# Reshaping a nanobody against taurine–pyruvate aminotransferase

The starting design was a 122-residue nanobody set against bacterial taurine–pyruvate aminotransferase, using all three CDR loops and part of its framework. All structures and binding outcomes here were computed, not measured.

Target sequence: MACAVALANIQIIQSQNLVGHVHDDVGPYLAEAYALLGEHPLVGAAETCGLMGALLLVQDKAKLTPFDAAVGIGMVCRGHCFANGLIMRAVGNRMIIAPPLVITRRQIDEMVALIRRCLDLTLADVRRNGWDR

Starting nanobody: QVQLQESGGGLVQAGGSLRLSCAASGNTSGISIMGWYRQAPGKEREFVAGINRIGSTMYADSVKGRFTISRDNAKNTVYLQMNSLKPEDTAVYYCAVRPLEGGTVRYGYPYWGQGTQVTVSS

Backbone model:
């Protein structure tokens, strides 16, 4: 039974050309869309590998000064993402997102727009609480 | 190396418009983000607007709705249409580009123009 399920999964990946879809289309597209998030005041780095994306949240972009761990900035941003229907993993000061292999360019645009809004909400919290000091 | 040439600055009355241009030349194959920054006397340089290769944009809150950034990928040229100009927009405007390396936007701006003065009189 386990071998049959694994074979079926491999056949789905091959028949839908999901490796080619990611490598040649949505992966490069995601990299371009995600990179612009690097202009956001909270973002010190915007990285992608395939469909995995990570944003490093920083207190000071010029020096890449991290937030104090007690702030929990990644969890603050995760809270906004969850409230707005975006599920992501917070690992320290990083936001990590891994959309499904079948994601489309339009869905990437929608996801990035939502990330931008959640970063704006997080920045408002930072300024309100004085965490940028 | 990438070389950036700004043009289009000048003196304009409040409420007026200007269009800035910046052409990139040299090794342009790695350019992902093109953008505009400005620095008023006695202030730190600040982000104005940015655009990536696929046409997505980001604007500083202070200019949103008044400024429009656009890009011609074939000419490696970025434009900033500045409408409803205010005296507070007076600054030296700098063109900047950032490369995308392996899916990463590295912090730092390795390529900057020399700047073009925009002066908005009241």
């Amino acid at each position: 039974m386990a071998c049959a399920v694994a074979l079926a999964n491999i056949q789905i990946i091959q028949s839908q050309n999901l490796v080619g879809h990611v490598h040649d289309d949505v992966g490069p597209y995601l990299a371009e869309a995600y990179a612009l998030l690097g202009e956001h005041p909270l973002v010190g780095a915007a990285e992608t590998c395939g469909l995995m994306g990570a944003l490093l949240l920083v207190q000071d972009k010029a020096k890449l000064t991290p937030f104090d761990a007690a702030v929990g900035i990644g969890m603050v941003c995760r809270g906004h993402c969850f409230a707005n229907g975006l599920i992501m993993r917070a690992v320290g000061n990083r936001m990590i997102i891994a959309p499904p292999l079948v994601i489309t360019r339009r869905q990437i645009d929608e996801m990035v727009a939502l990330i931008r809004r959640c970063l704006d909400l997080t920045l408002a919290d930072v300024r309100r609480n004085g965490w940028d000091r | 190396q990438v070389q950036l040439q700004e043009s289009g600055g000048g003196l304009v009355q409040a409420g007026g418009s200007l269009r800035l241009s910046c052409a990139a030349s040299g090794n342009t194959s790695g350019i992902s983000i093109m953008g505009w920054y400005r620095q008023a006397p006695g202030k730190e340089r600040e982000f104005v607007a940015g655009i990536n290769r696929i046409g997505s944009t980001m604007y500083a809150d202070s200019v949103k709705g008044r400024f429009t950034i656009s890009r011609d990928n074939a000419k490696n040229t970025v434009y900033l249409q500045m409408n409803s100009l205010k005296p507070e927009d007076t600054a030296v405007y700098y063109c900047a580009v950032r490369p995308l390396e392996g899916g990463t936007v590295r912090y730092g701006y390795p390529y900057w123009g020399q700047g073009t003065q925009v002066t908005v009189s009241s």

Numbering runs sequentially along each chain, not by an antibody scheme. CDR1 and CDR2 lay along the target helix carrying Y29, E32, A35 and L36. The binder's Y37, F47 and R98 gathered around target E39, while CDR3 reached toward target E47 and K61. Each mutant was built from, and compared with, the best design so far, called the reference.

## 1. S56L + T104V

Binder S56 grazed target L36, and T104 rested against target E47. According to the structural model, these replacements decreased binding. L56 made only glancing contacts and V104 held none steadily, so losing the E47 contact may have contributed.

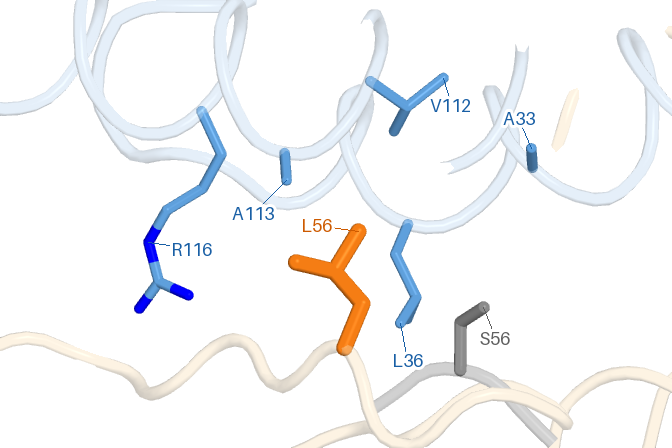
S56L near target A33 and L36, with the old side chain gray, the new one orange and target residues blue. The close-ups each come from a single predicted structure, whose polar contacts are dashed; some don't hold up in repeat predictions, and the text doesn't count them.

## 2. I51L + G103L

Binder I51 brushed target L36, while G103 shared a backbone hydrogen bond with target T48. Following the replacements, the modelled complex showed essentially unchanged binding, and the reference stayed. L51 still brushed L36 and L103 lost the bond, suggesting that it was dispensable here.

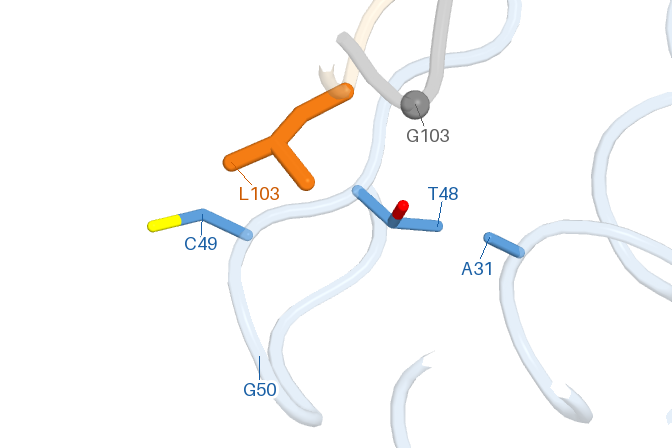
G103L beside target T48, C49 and G50.

## 3. S32V + Y107T + Y109L

Binder S32 hydrogen-bonded to target E32, Y107 leaned on target K61 and A62, and Y109 skimmed target E39. Relative to the reference, the trio was predicted to favor complex formation, and it was carried forward.

All three new side chains touched the target only lightly. Elsewhere, binder N52 and R98 settled against target E32 and E39 respectively, and a backbone bond to target R116 passed from T57 to Y59. Shedding two bulky rings may have improved the fit, though no replacement was tested alone.

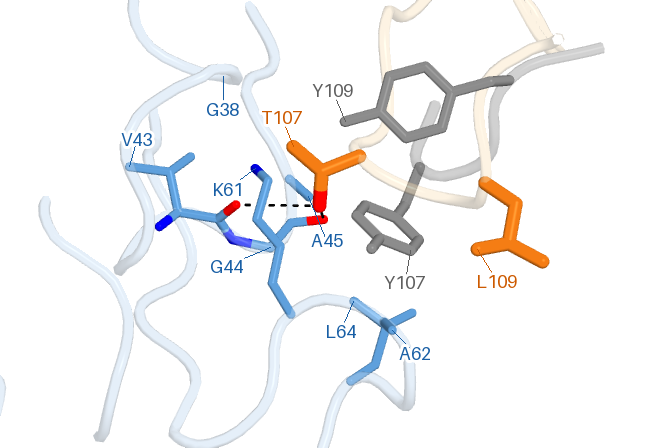
Y107T + Y109L among target G38, G44, A45, K61 and A62.

## 4. I33D + I54K + S56E

Binder I33 lay against target A35, L36 and E39, I54 against target Y29 and E32, and S56 loosely beside target Y29 and L36. With the replacements installed, the nanobody was predicted to be a far inferior binder. It could not be placed reliably, perhaps because three charges were costly to bury against a partly hydrophobic helix face.

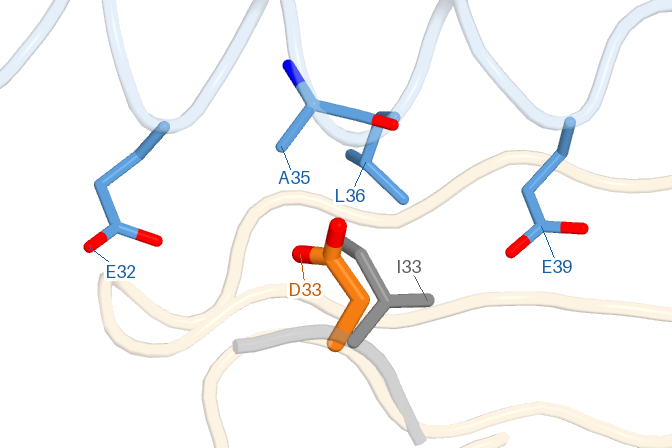
I33D laid onto the earlier design's pose, near target A35, L36 and E39.

## 5. R98K + T104Y + R106H

Binder R98 and R106 formed salt bridges with target E39 and E47 respectively, while T104 had no stable partner. The replacements sharply reduced predicted affinity. K98 kept its bridge and Y104 met E47, but H106 only grazed target G44 and A45. Losing the E47 bridge and arginine's packing against E39 may explain the drop.

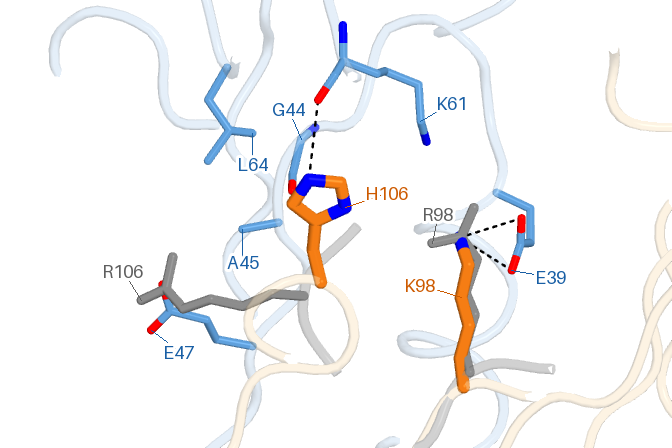
R98K + R106H near target E39, G44, A45 and E47.

## 6. I33L + V105I

Binder I33 contacted target A35, L36 and E39, and V105 also met A35. Our calculations indicated that the pair disfavored complex formation. Both new residues kept those partners, but CDR2 lost contacts, including Y59's bond to target R116. Even conservative changes of shape may have disturbed the neighboring loop.

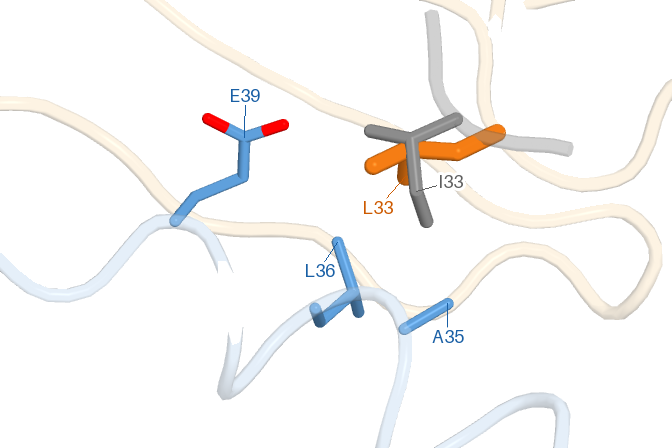
I33L against target A35, L36 and E39.

## 7. V32N + T104V + T107Y

Binder V32 sat loosely by target E32 and A35, T104 had no lasting contact, and T107 skimmed target G38, G44 and A45. The structural model indicated decreased binding.

N32 hydrogen-bonded to target E32, V104 met target E47, and Y107 covered target G38, E39 and K61. However, binder N52 and R53 each lost an interaction with E32, so the local gains apparently came at CDR2's expense.

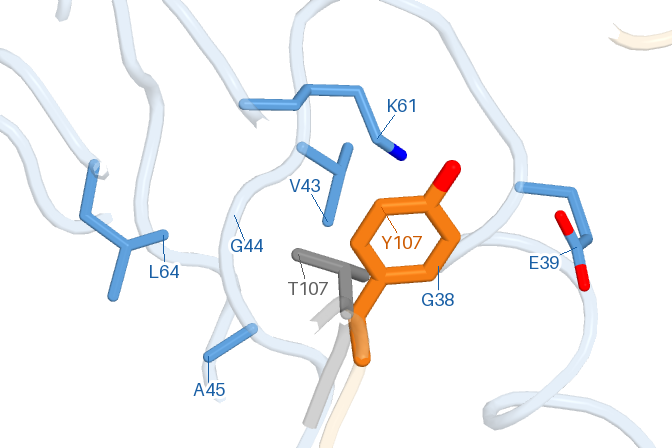
T107Y beside target G38, E39 and K61.

## 8. R98H + G103R

Binder R98 bridged to target E39 while lying near the similarly charged target K61, and G103 had no steady partner. After these replacements, the complex showed improved predicted binding, making this mutant the reference.

H98 hydrogen-bonded to E39, and R103 made a backbone bond with target T48 and touched C49. Binder T107 and G108 gained bonds to the target backbone, so a better-seated CDR3 was a plausible cause.

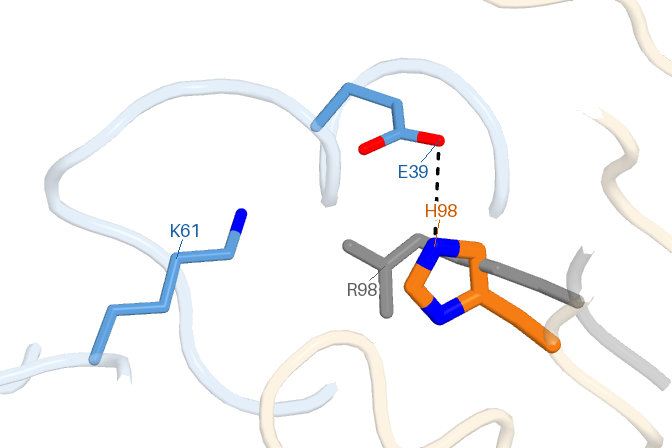
R98H near target E39 and K61.

## 9. I54M + T107Y

Binder I54 rested on target Y29 and E32, and T107 bonded to the target backbone at G38, V43 and G44. Against the reference, this pair seemed to disfavor complex formation in the model. M54 traded Y29 for target P28. Y107 made broad contact, but binder G108 lost its bond to G44, suggesting that the ring crowded its own loop.

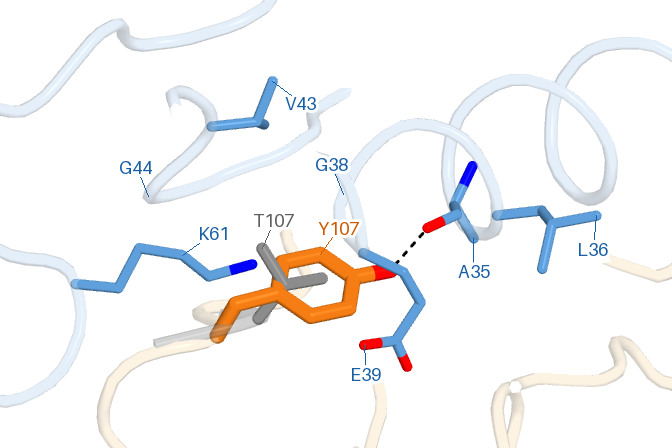
T107Y among target A35, G38, E39, G44 and K61.

## 10. S56L + H98R

Binder S56 lightly touched target L36, and H98 hydrogen-bonded to target E39. With both replacements in place, the nanobody was expected to be a superior binder, and it became the reference.

L56 nestled against target Y29 and A33. R98 restored the E39 salt bridge and bonded to the backbone of target G38, while binder D61 gained a bridge to target R116. Leucine had made only slight contact in mutant 1, so its value probably depended on the surrounding residues.

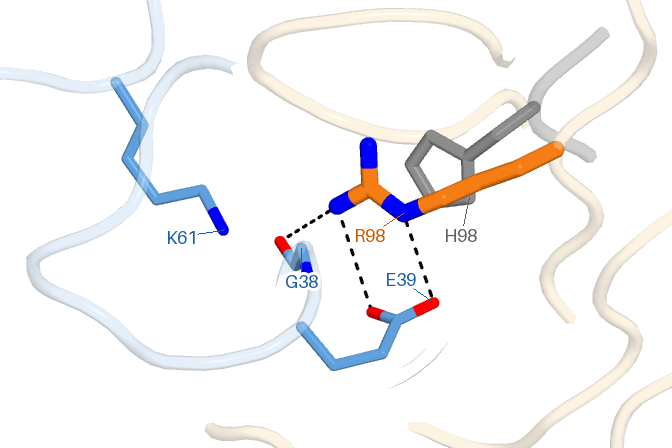
H98R beside target G38, E39 and K61.

## 11. R53F + G108E

Binder R53 held target E32 through a salt bridge and a backbone hydrogen bond, and G108 paired with the backbone of target G44. These replacements greatly reduced computed affinity, leaving no dependable binding geometry. Phenylalanine cannot form a salt bridge, and glutamate may not have fitted where glycine approached the target.

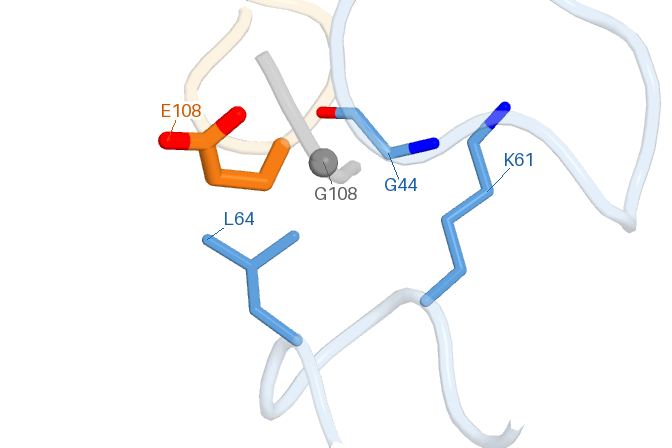
G108E near target G44, K61 and L64.

## 12. G50H + I54V

Binder G50 just reached target L36, while I54 lay on target Y29 and E32. By our calculations, the pair strongly disfavored complex formation. V54 kept both partners. H50 pressed against target E39, and binder Y37 and F47 lost hold of it, suggesting that the added ring displaced them.

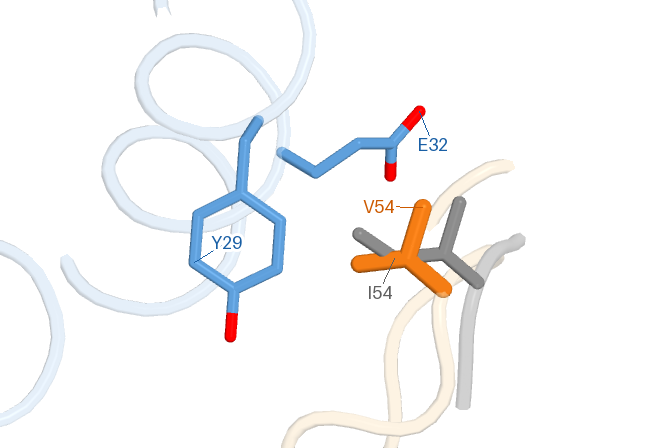
I54V against target Y29 and E32.

## 13. N52T + I54Y

Binder N52 bonded to the backbone of target E32 and touched L36, while I54 met target Y29 and E32. According to the model, the replacements decreased binding substantially. T52 kept its packing but lost the bond. Y54 extended to target R105, and binder L56 lost contact with Y29. Either the missing bond or crowding could have been responsible.

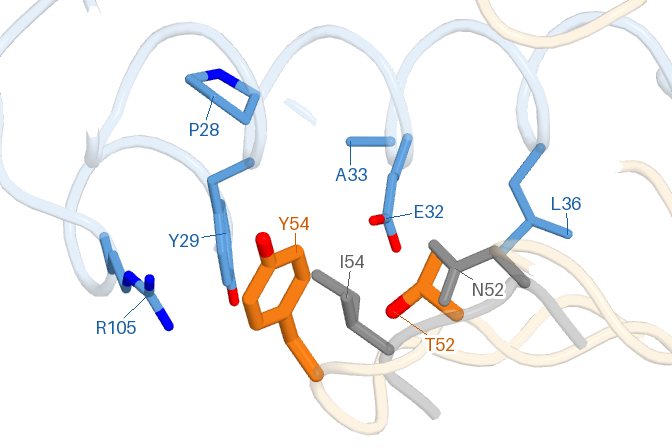
N52T + I54Y near target Y29, E32, L36 and R105.

## 14. I33L + L56Y

Binder I33 sat against target A35 and L36, and L56 against target Y29 and A33. Following the replacements, the modelled complex showed severely impaired binding. L33 kept its partners, but Y56 left Y29 and reached target D109 and V112, hydrogen-bonding to the former. The nanobody shifted, and lost packing at binder Y37 and N52 probably outweighed that bond.

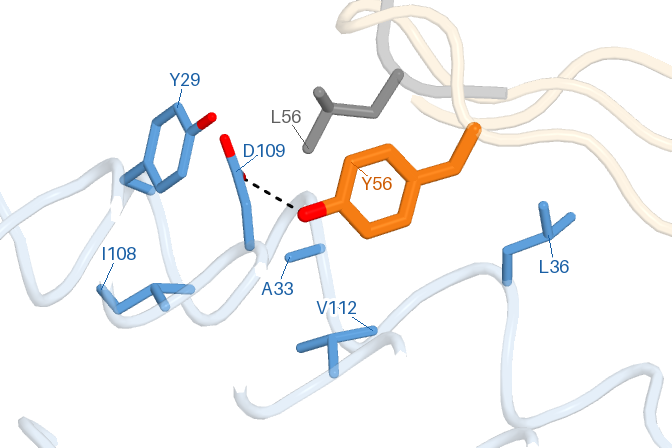
L56Y among target Y29, A33, D109 and V112.

## 15. T104V + V105D

Binder T104 leaned on target E47, and V105 grazed target A35. Compared with the reference, this pair was predicted to strongly disfavor complex formation. V104 lost its contact, D105 lay near E47, and the nanobody moved. Repulsion between the two carboxylates was a likely contributor.

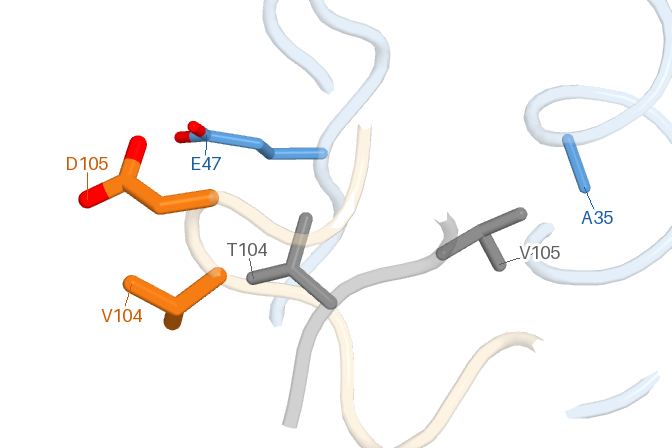
T104V + V105D near target A35 and E47.

## What this target wants

The best design was mutant 10, predicted to bind far better than the start, with a confidently modelled interface. It carried S32V + S56L + G103R + Y107T + Y109L, position 98 having returned to arginine.

Final nanobody: QVQLQESGGGLVQAGGSLRLSCAASGNTSGIVIMGWYRQAPGKEREFVAGINRIGLTMYADSVKGRFTISRDNAKNTVYLQMNSLKPEDTAVYYCAVRPLEGRTVRTGLPYWGQGTQVTVSS

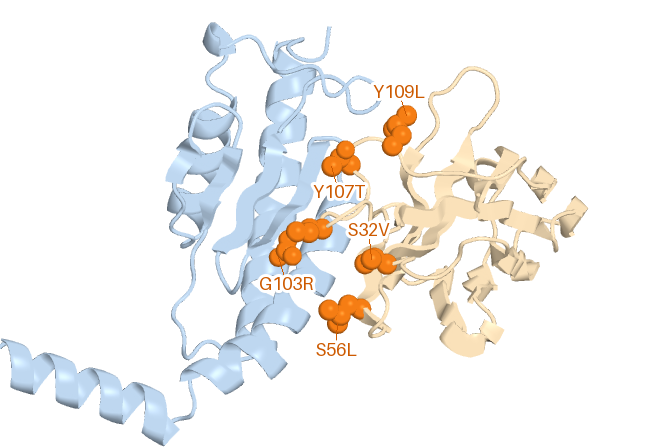
The final complex, with the target pale blue, the binder pale orange and side chains that differ from the start as orange spheres.

The predictions favored aliphatic side chains at binder positions 33, 54 and 56, covering target Y29, A33, A35 and L36. They also favored partners for the helix's glutamates: binder N52 and R53 for target E32, and binder Y37, F47 and R98 for target E39, although histidine also served at 98. In CDR3, compact T107 and G108 suited a close approach to target G44 and A45.

The predictions argued against charging the aliphatic cluster, placing an acid near target E47, adding bulk at binder position 50, and using tyrosine at 54, 56 or 107. Even the mild I33L and T104V appeared only in mutants that fared worse. Because replacements always came in groups, these preferences remain inferences, but extra local contacts repeatedly failed to improve predicted binding when established ones were lost.